Scientist: The target is the TrpR-like protein YerC/YecD from Eubacteriales: MTKQPDERKALLFSAVLSLKTPEECENFFCDLCTKTELREMTKRLWAAKLILEGKKYSEIVEETGLSTATITRVNGSLRDGSEGYMTVLSRILKNTEEGK

The starting antibody Fv, numbered sequentially along each chain, is: VH: QVQLQQPGAELVKPGASVKLSCKASGYVSRVDQFHWVKQRPGRGLEWIGRIWYFNGKAAYNEKFKSKATLQVDKPSSTAYMQLSSLTSEDSAVYYCARLATNRGSPQLYWGQGTTLTVSS VL: QAVVTQESALTTSPGETVTLTCRSSTGAVTGGNLVNWVQEKPDHLFTGLIGGTSNRVPGVPARFSGSLIGDKAALTITGGQTEDEAIYFCALLLPKSTVFGGGTKLTVL

Colleague: All structures and binding outcomes here are computed, not measured.

Scientist: What does the first trial, heavy-chain F54Q and K57H in CDR-H2, do?

Colleague: The starting design has no reliable placement on the target, so the old contacts are unknown. Predicted binding is reduced. The variant doesn't settle either, so no contact explains why.

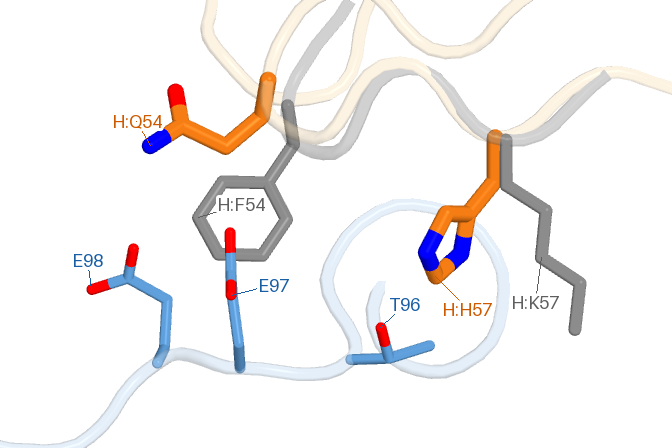
Heavy-chain F54Q and K57H near target T96, E97 and E98, with old side chains gray, new ones orange and target residues blue. Only one of the repeated predictions is pictured each time, with dashes for its possible hydrogen bonds; the discussion ignores those that don't recur across predictions.

Scientist: And heavy-chain R30V in CDR-H1 with K57Y?

Colleague: Both replace positive residues whose partners are unknown. The pair reduces predicted binding, and the placement stays uncertain.

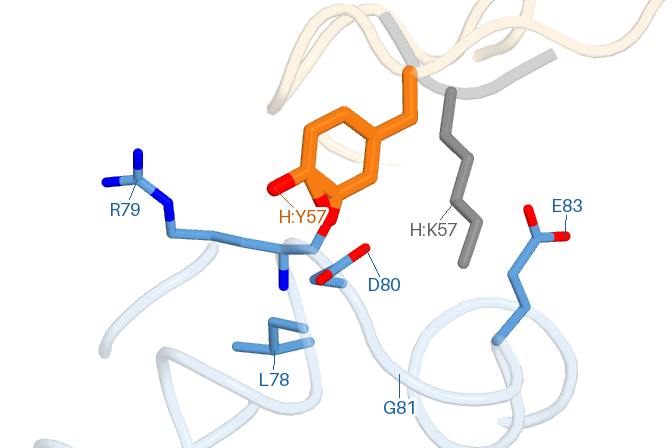
Heavy-chain K57Y near target R79, D80 and E83.

Scientist: What about heavy-chain R30S and V31I, plus R98S in CDR-H3?

Colleague: Again, the old contacts can't be assigned. Predicted binding is reduced, with no trustworthy structure to interpret.

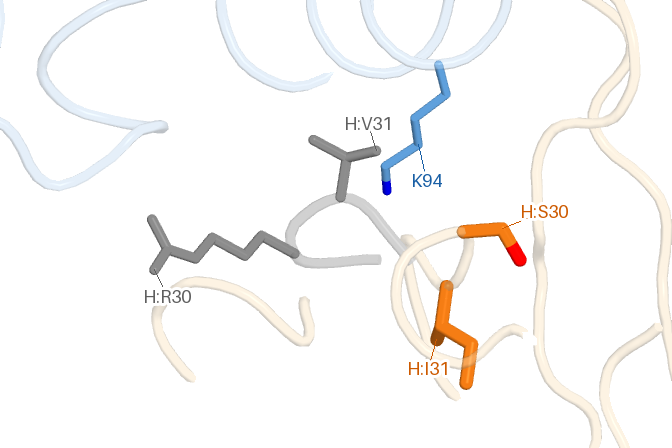
Heavy-chain R30S and V31I near target K94.

Scientist: Suppose we combine heavy-chain W52Q and N55W with light-chain L34W?

Colleague: These CDR-H2 and CDR-L1 residues have no established partners. Predicted binding drops and no clear pose emerges, so the starting design remains the baseline.

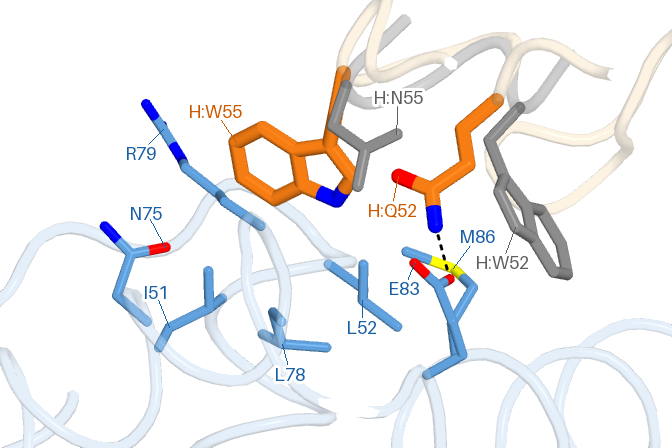
Heavy-chain W52Q and N55W near target L78, R79, E83 and M86.

Scientist: How do heavy-chain N55S and light-chain G31T fare?

Colleague: The old contacts are unknown here too. Predicted binding is improved, and both edits enter the baseline. A pose now emerges, with heavy-chain S55 against target R79 and light-chain T31, in CDR-L1, making no lasting contact. The smaller serine may fit there more easily, but neither edit is tested alone.

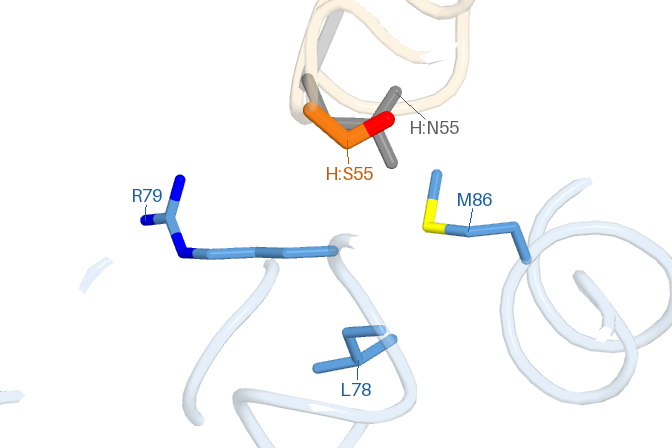
Heavy-chain N55S near target L78, R79 and M86.

Scientist: What happens with heavy-chain Y27R and S29T, plus light-chain L34F?

Colleague: In CDR-H1, Y27 grazes target E97 and S29 grazes target N95, while light-chain L34 brushes target R91. Predicted binding is essentially unchanged, so the baseline stays. Heavy-chain R27 has no steady partner, T29 skims target T96, and light-chain F34 rests against target R91. Small gains and losses may cancel.

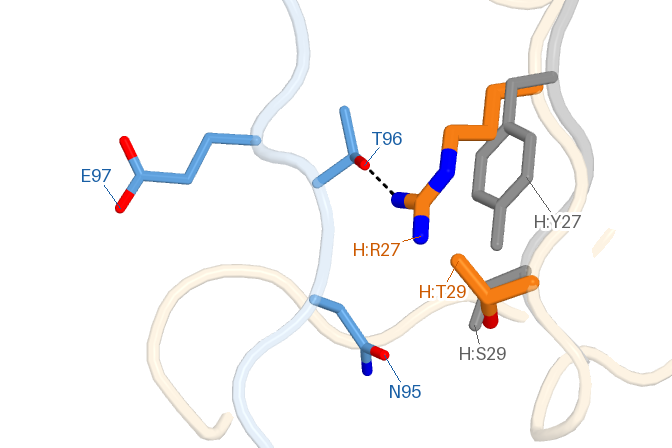
Heavy-chain Y27R and S29T near target N95, T96 and E97.

Scientist: And heavy-chain W52Y with light-chain K96H in CDR-L3?

Colleague: W52 hydrogen-bonds to target E83 and lies against M86, T87 and S90, while K96 just reaches target S82 and E83. Predicted binding is sharply reduced, and the pose becomes unreliable. Tyrosine may not reproduce tryptophan's broad ring and NH donor, though losing the lysine's charge near E83 could also matter.

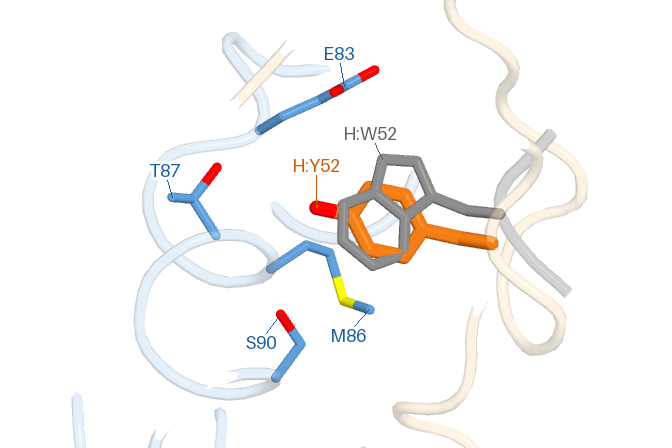
Heavy-chain W52Y near target E83, M86, T87 and S90.

Scientist: What does heavy-chain R98P do alone?

Colleague: R98, at the base of CDR-H3, has no consistent target contact. The edit greatly reduces predicted binding and leaves no dependable pose. Arginine here often supports the loop, so removing it, or constraining the backbone with proline, may disturb the loop's shape.

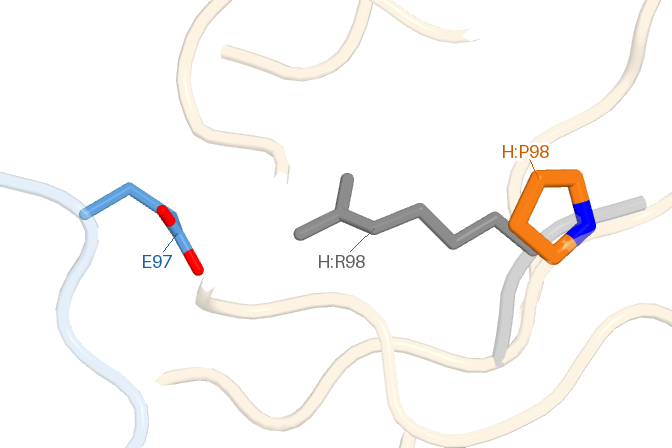
Heavy-chain R98P, overlaid on the earlier pose, with target E97.

Scientist: How about heavy-chain R30N?

Colleague: R30 only skims target I51, L52, E53, G54 and M86. Predicted binding improves, and the edit is kept. N30 nestles against target L52 and hydrogen-bonds to its backbone. Heavy-chain F54 also gains contact with target I51, and heavy-chain K74 no longer sits near the like-charged target R79. A short hydrogen-bonding side chain probably lets the loop seat better.

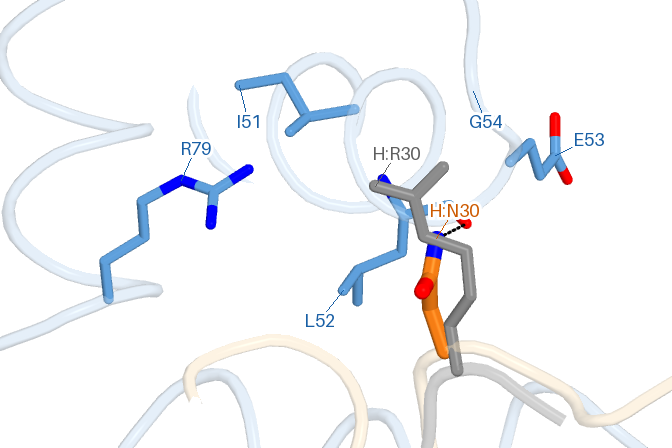
Heavy-chain R30N near target I51, L52, E53 and R79.

Scientist: And heavy-chain G104N with L108M, both in CDR-H3?

Colleague: G104 brushes target R91, and L108 has no regular partner. There is no real change in predicted binding, so neither is kept. N104 forms a backbone-to-backbone hydrogen bond with target R91, heavy-chain T101 gains contact with target S90, and M108 stays unengaged. Extra contacts needn't bring a net gain.

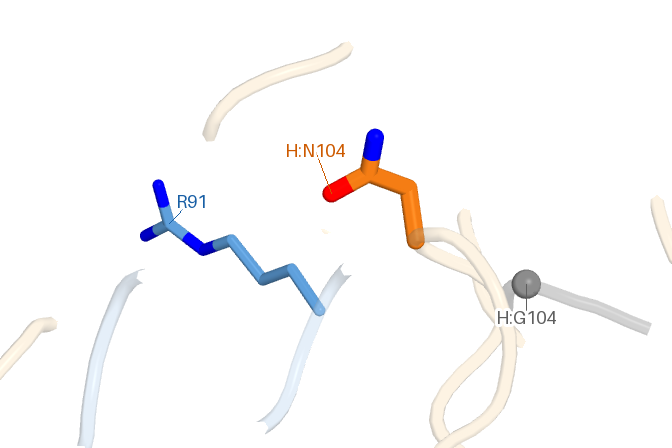
Heavy-chain G104N near target R91.

Scientist: What comes of heavy-chain V31P?

Colleague: V31 sits against target S90. Predicted binding falls steeply, and the binder loses its defined placement. Proline lacks a backbone NH and restricts the chain, which may distort CDR-H1 right beside N30.

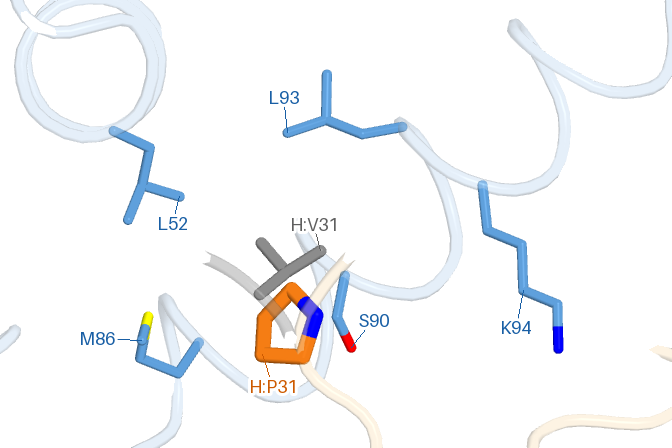
Heavy-chain V31P near target L52, S90 and L93.

Scientist: What if we combine heavy-chain T101G, G104N and P106L?

Colleague: T101 hydrogen-bonds to the backbone of target S90, G104 grazes target R91, and P106 makes no steady contact. Together they improve predicted binding and join the baseline. G101 gives up the hydrogen bond, N104 lightly touches target R91 and I92, and L106 just reaches target S90 and R91. Those contacts hardly explain the gain. Adding glycine and removing proline may let CDR-H3 adopt a more suitable shape.

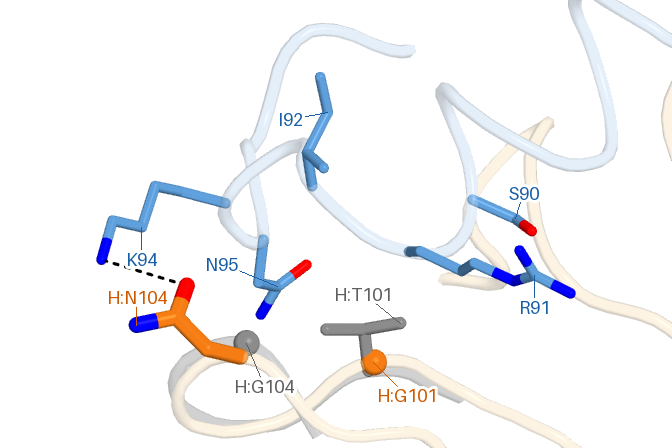
Heavy-chain T101G and G104N near target S90, R91 and I92.

Scientist: And reverting with heavy-chain S55N and N104G?

Colleague: S55 leans on target R79, and N104 brushes target R91 and I92. Predicted binding stays about level, and the baseline holds. N55 adds hydrogen bonds to the backbone of target L78 and R79, and G104 bonds to the R91 backbone. However, heavy-chain K57 loses its hydrogen bond to target G81 and its salt bridge and packing with E83. These shifts may offset each other, and neither S55 nor N104 looks essential here.

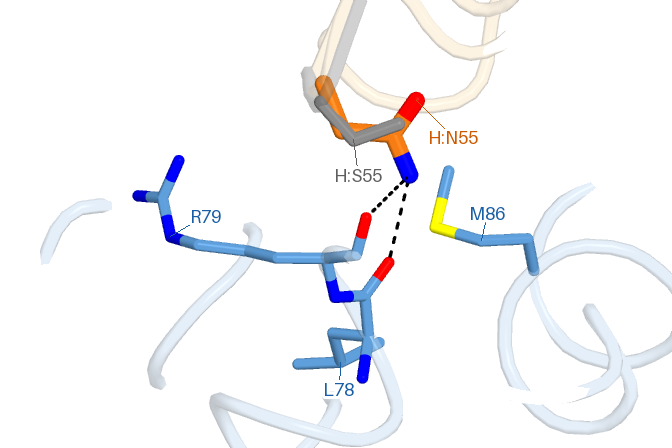
Heavy-chain S55N near target L78, R79 and M86.

Scientist: What about heavy-chain V31W with R103G?

Colleague: V31 contacts target S90, while R103 in CDR-H3 has no stable partner. Predicted binding is improved, and both edits are carried forward. W31 spreads across target L52, S90, L93 and K94, and G103 skims the target from R91 to K94. Heavy-chain Y27 now rests on target E97, S29 hydrogen-bonds to target N95, and L106 presses on target S90. The large ring plausibly covers nonpolar surface that valine cannot reach, but removing a positive charge near target R91 and K94 may help too.

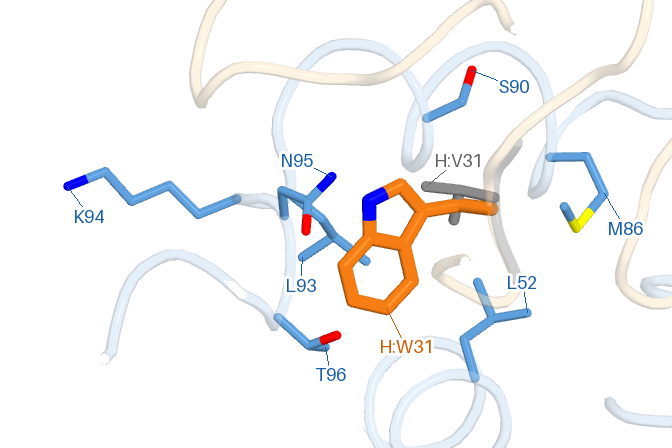
Heavy-chain V31W near target L52, S90, L93 and K94.

Scientist: How do heavy-chain S29G, N104F and L106I do?

Colleague: S29 has its hydrogen bond to target N95, N104 grazes target R91, and L106 lies against target S90 and R91. The result is a large reduction in predicted binding. F104 contacts target R91 and I92 and bonds to the R91 backbone, but G29 has no steady contact and I106 keeps only R91. Those losses may outweigh the added packing, though no edit is isolated.

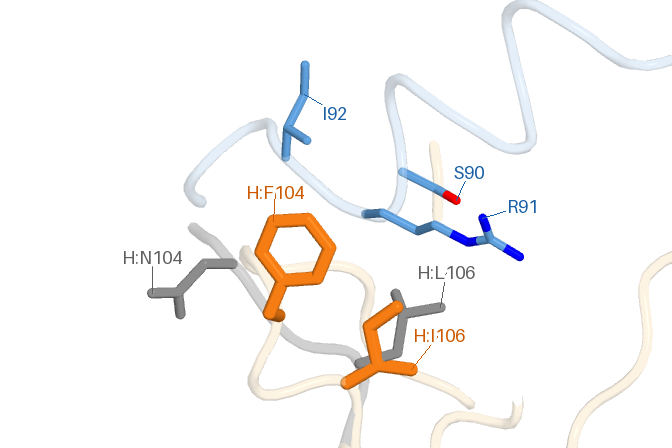
Heavy-chain N104F and L106I near target S90, R91 and I92.

Scientist: And heavy-chain W52I, N102Q and L106Y?

Colleague: W52 hydrogen-bonds to target E83 and covers M86 and S90. In CDR-H3, N102 brushes target L93 and K94, and L106 meets target S90 and R91. Predicted binding is greatly reduced. Q102 lies along target L93 to N95 and bonds to the K94 backbone, while Y106 hydrogen-bonds to target S90 and R91. But I52 touches only target E83 and M86, without the hydrogen bond, and heavy-chain Y27, S29 and N30 lose contacts. Both trials that replace W52 in an established pose fare much worse, suggesting it is an anchor, though each includes other edits.

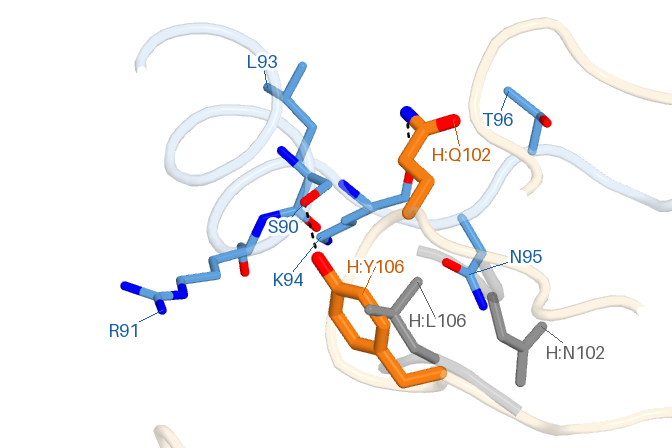
Heavy-chain N102Q and L106Y near target S90, R91, K94 and N95.

Scientist: Which design comes out best overall?

Colleague: The baseline carrying heavy-chain R30N, V31W, N55S, T101G, R103G, G104N and P106L, plus light-chain G31T. Its predicted binding is greatly improved over the start, with moderate confidence in the interface. Its sequence is: VH: QVQLQQPGAELVKPGASVKLSCKASGYVSNWDQFHWVKQRPGRGLEWIGRIWYFSGKAAYNEKFKSKATLQVDKPSSTAYMQLSSLTSEDSAVYYCARLAGNGNSLQLYWGQGTTLTVSS VL: QAVVTQESALTTSPGETVTLTCRSSTGAVTTGNLVNWVQEKPDHLFTGLIGGTSNRVPGVPARFSGSLIGDKAALTITGGQTEDEAIYFCALLLPKSTVFGGGTKLTVL

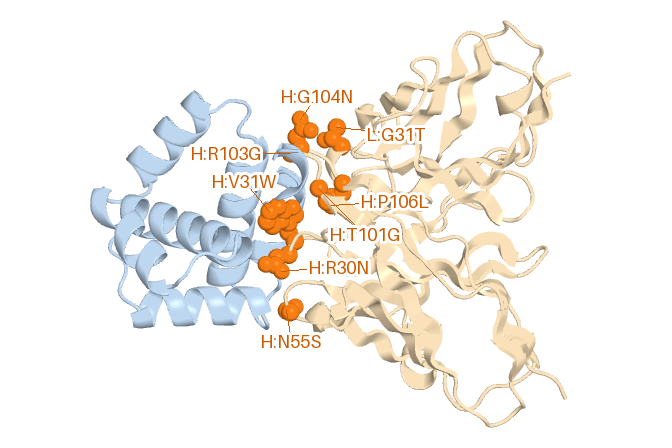
The final complex, with the target pale blue, the binder pale orange and side chains that differ from the start as orange spheres.

Scientist: So what does this target want from a binder?

Colleague: The predictions favor aromatic heavy-chain residues on its helical surface: W31 over target L52, S90, L93 and K94, W52 over target M86 and S90 with a hydrogen bond to E83, and F54 against target I51, L52, L78, R79 and M86. The target's acidic loop suits positive partners, with heavy-chain R50 pairing with E83, and K57 with D80 and E83.

Short polar residues suit the edges, where heavy-chain N30 bonds to the backbone of target L52 and S29 to target N95. Target R91 takes a backbone bond from heavy-chain S105 and packing from heavy-chain L106 and light-chain L34.

The predictions disfavor proline at heavy-chain 31 or 98 and, less certainly, replacing heavy-chain W52 or gaining CDR-H3 contacts at the expense of those in CDR-H1.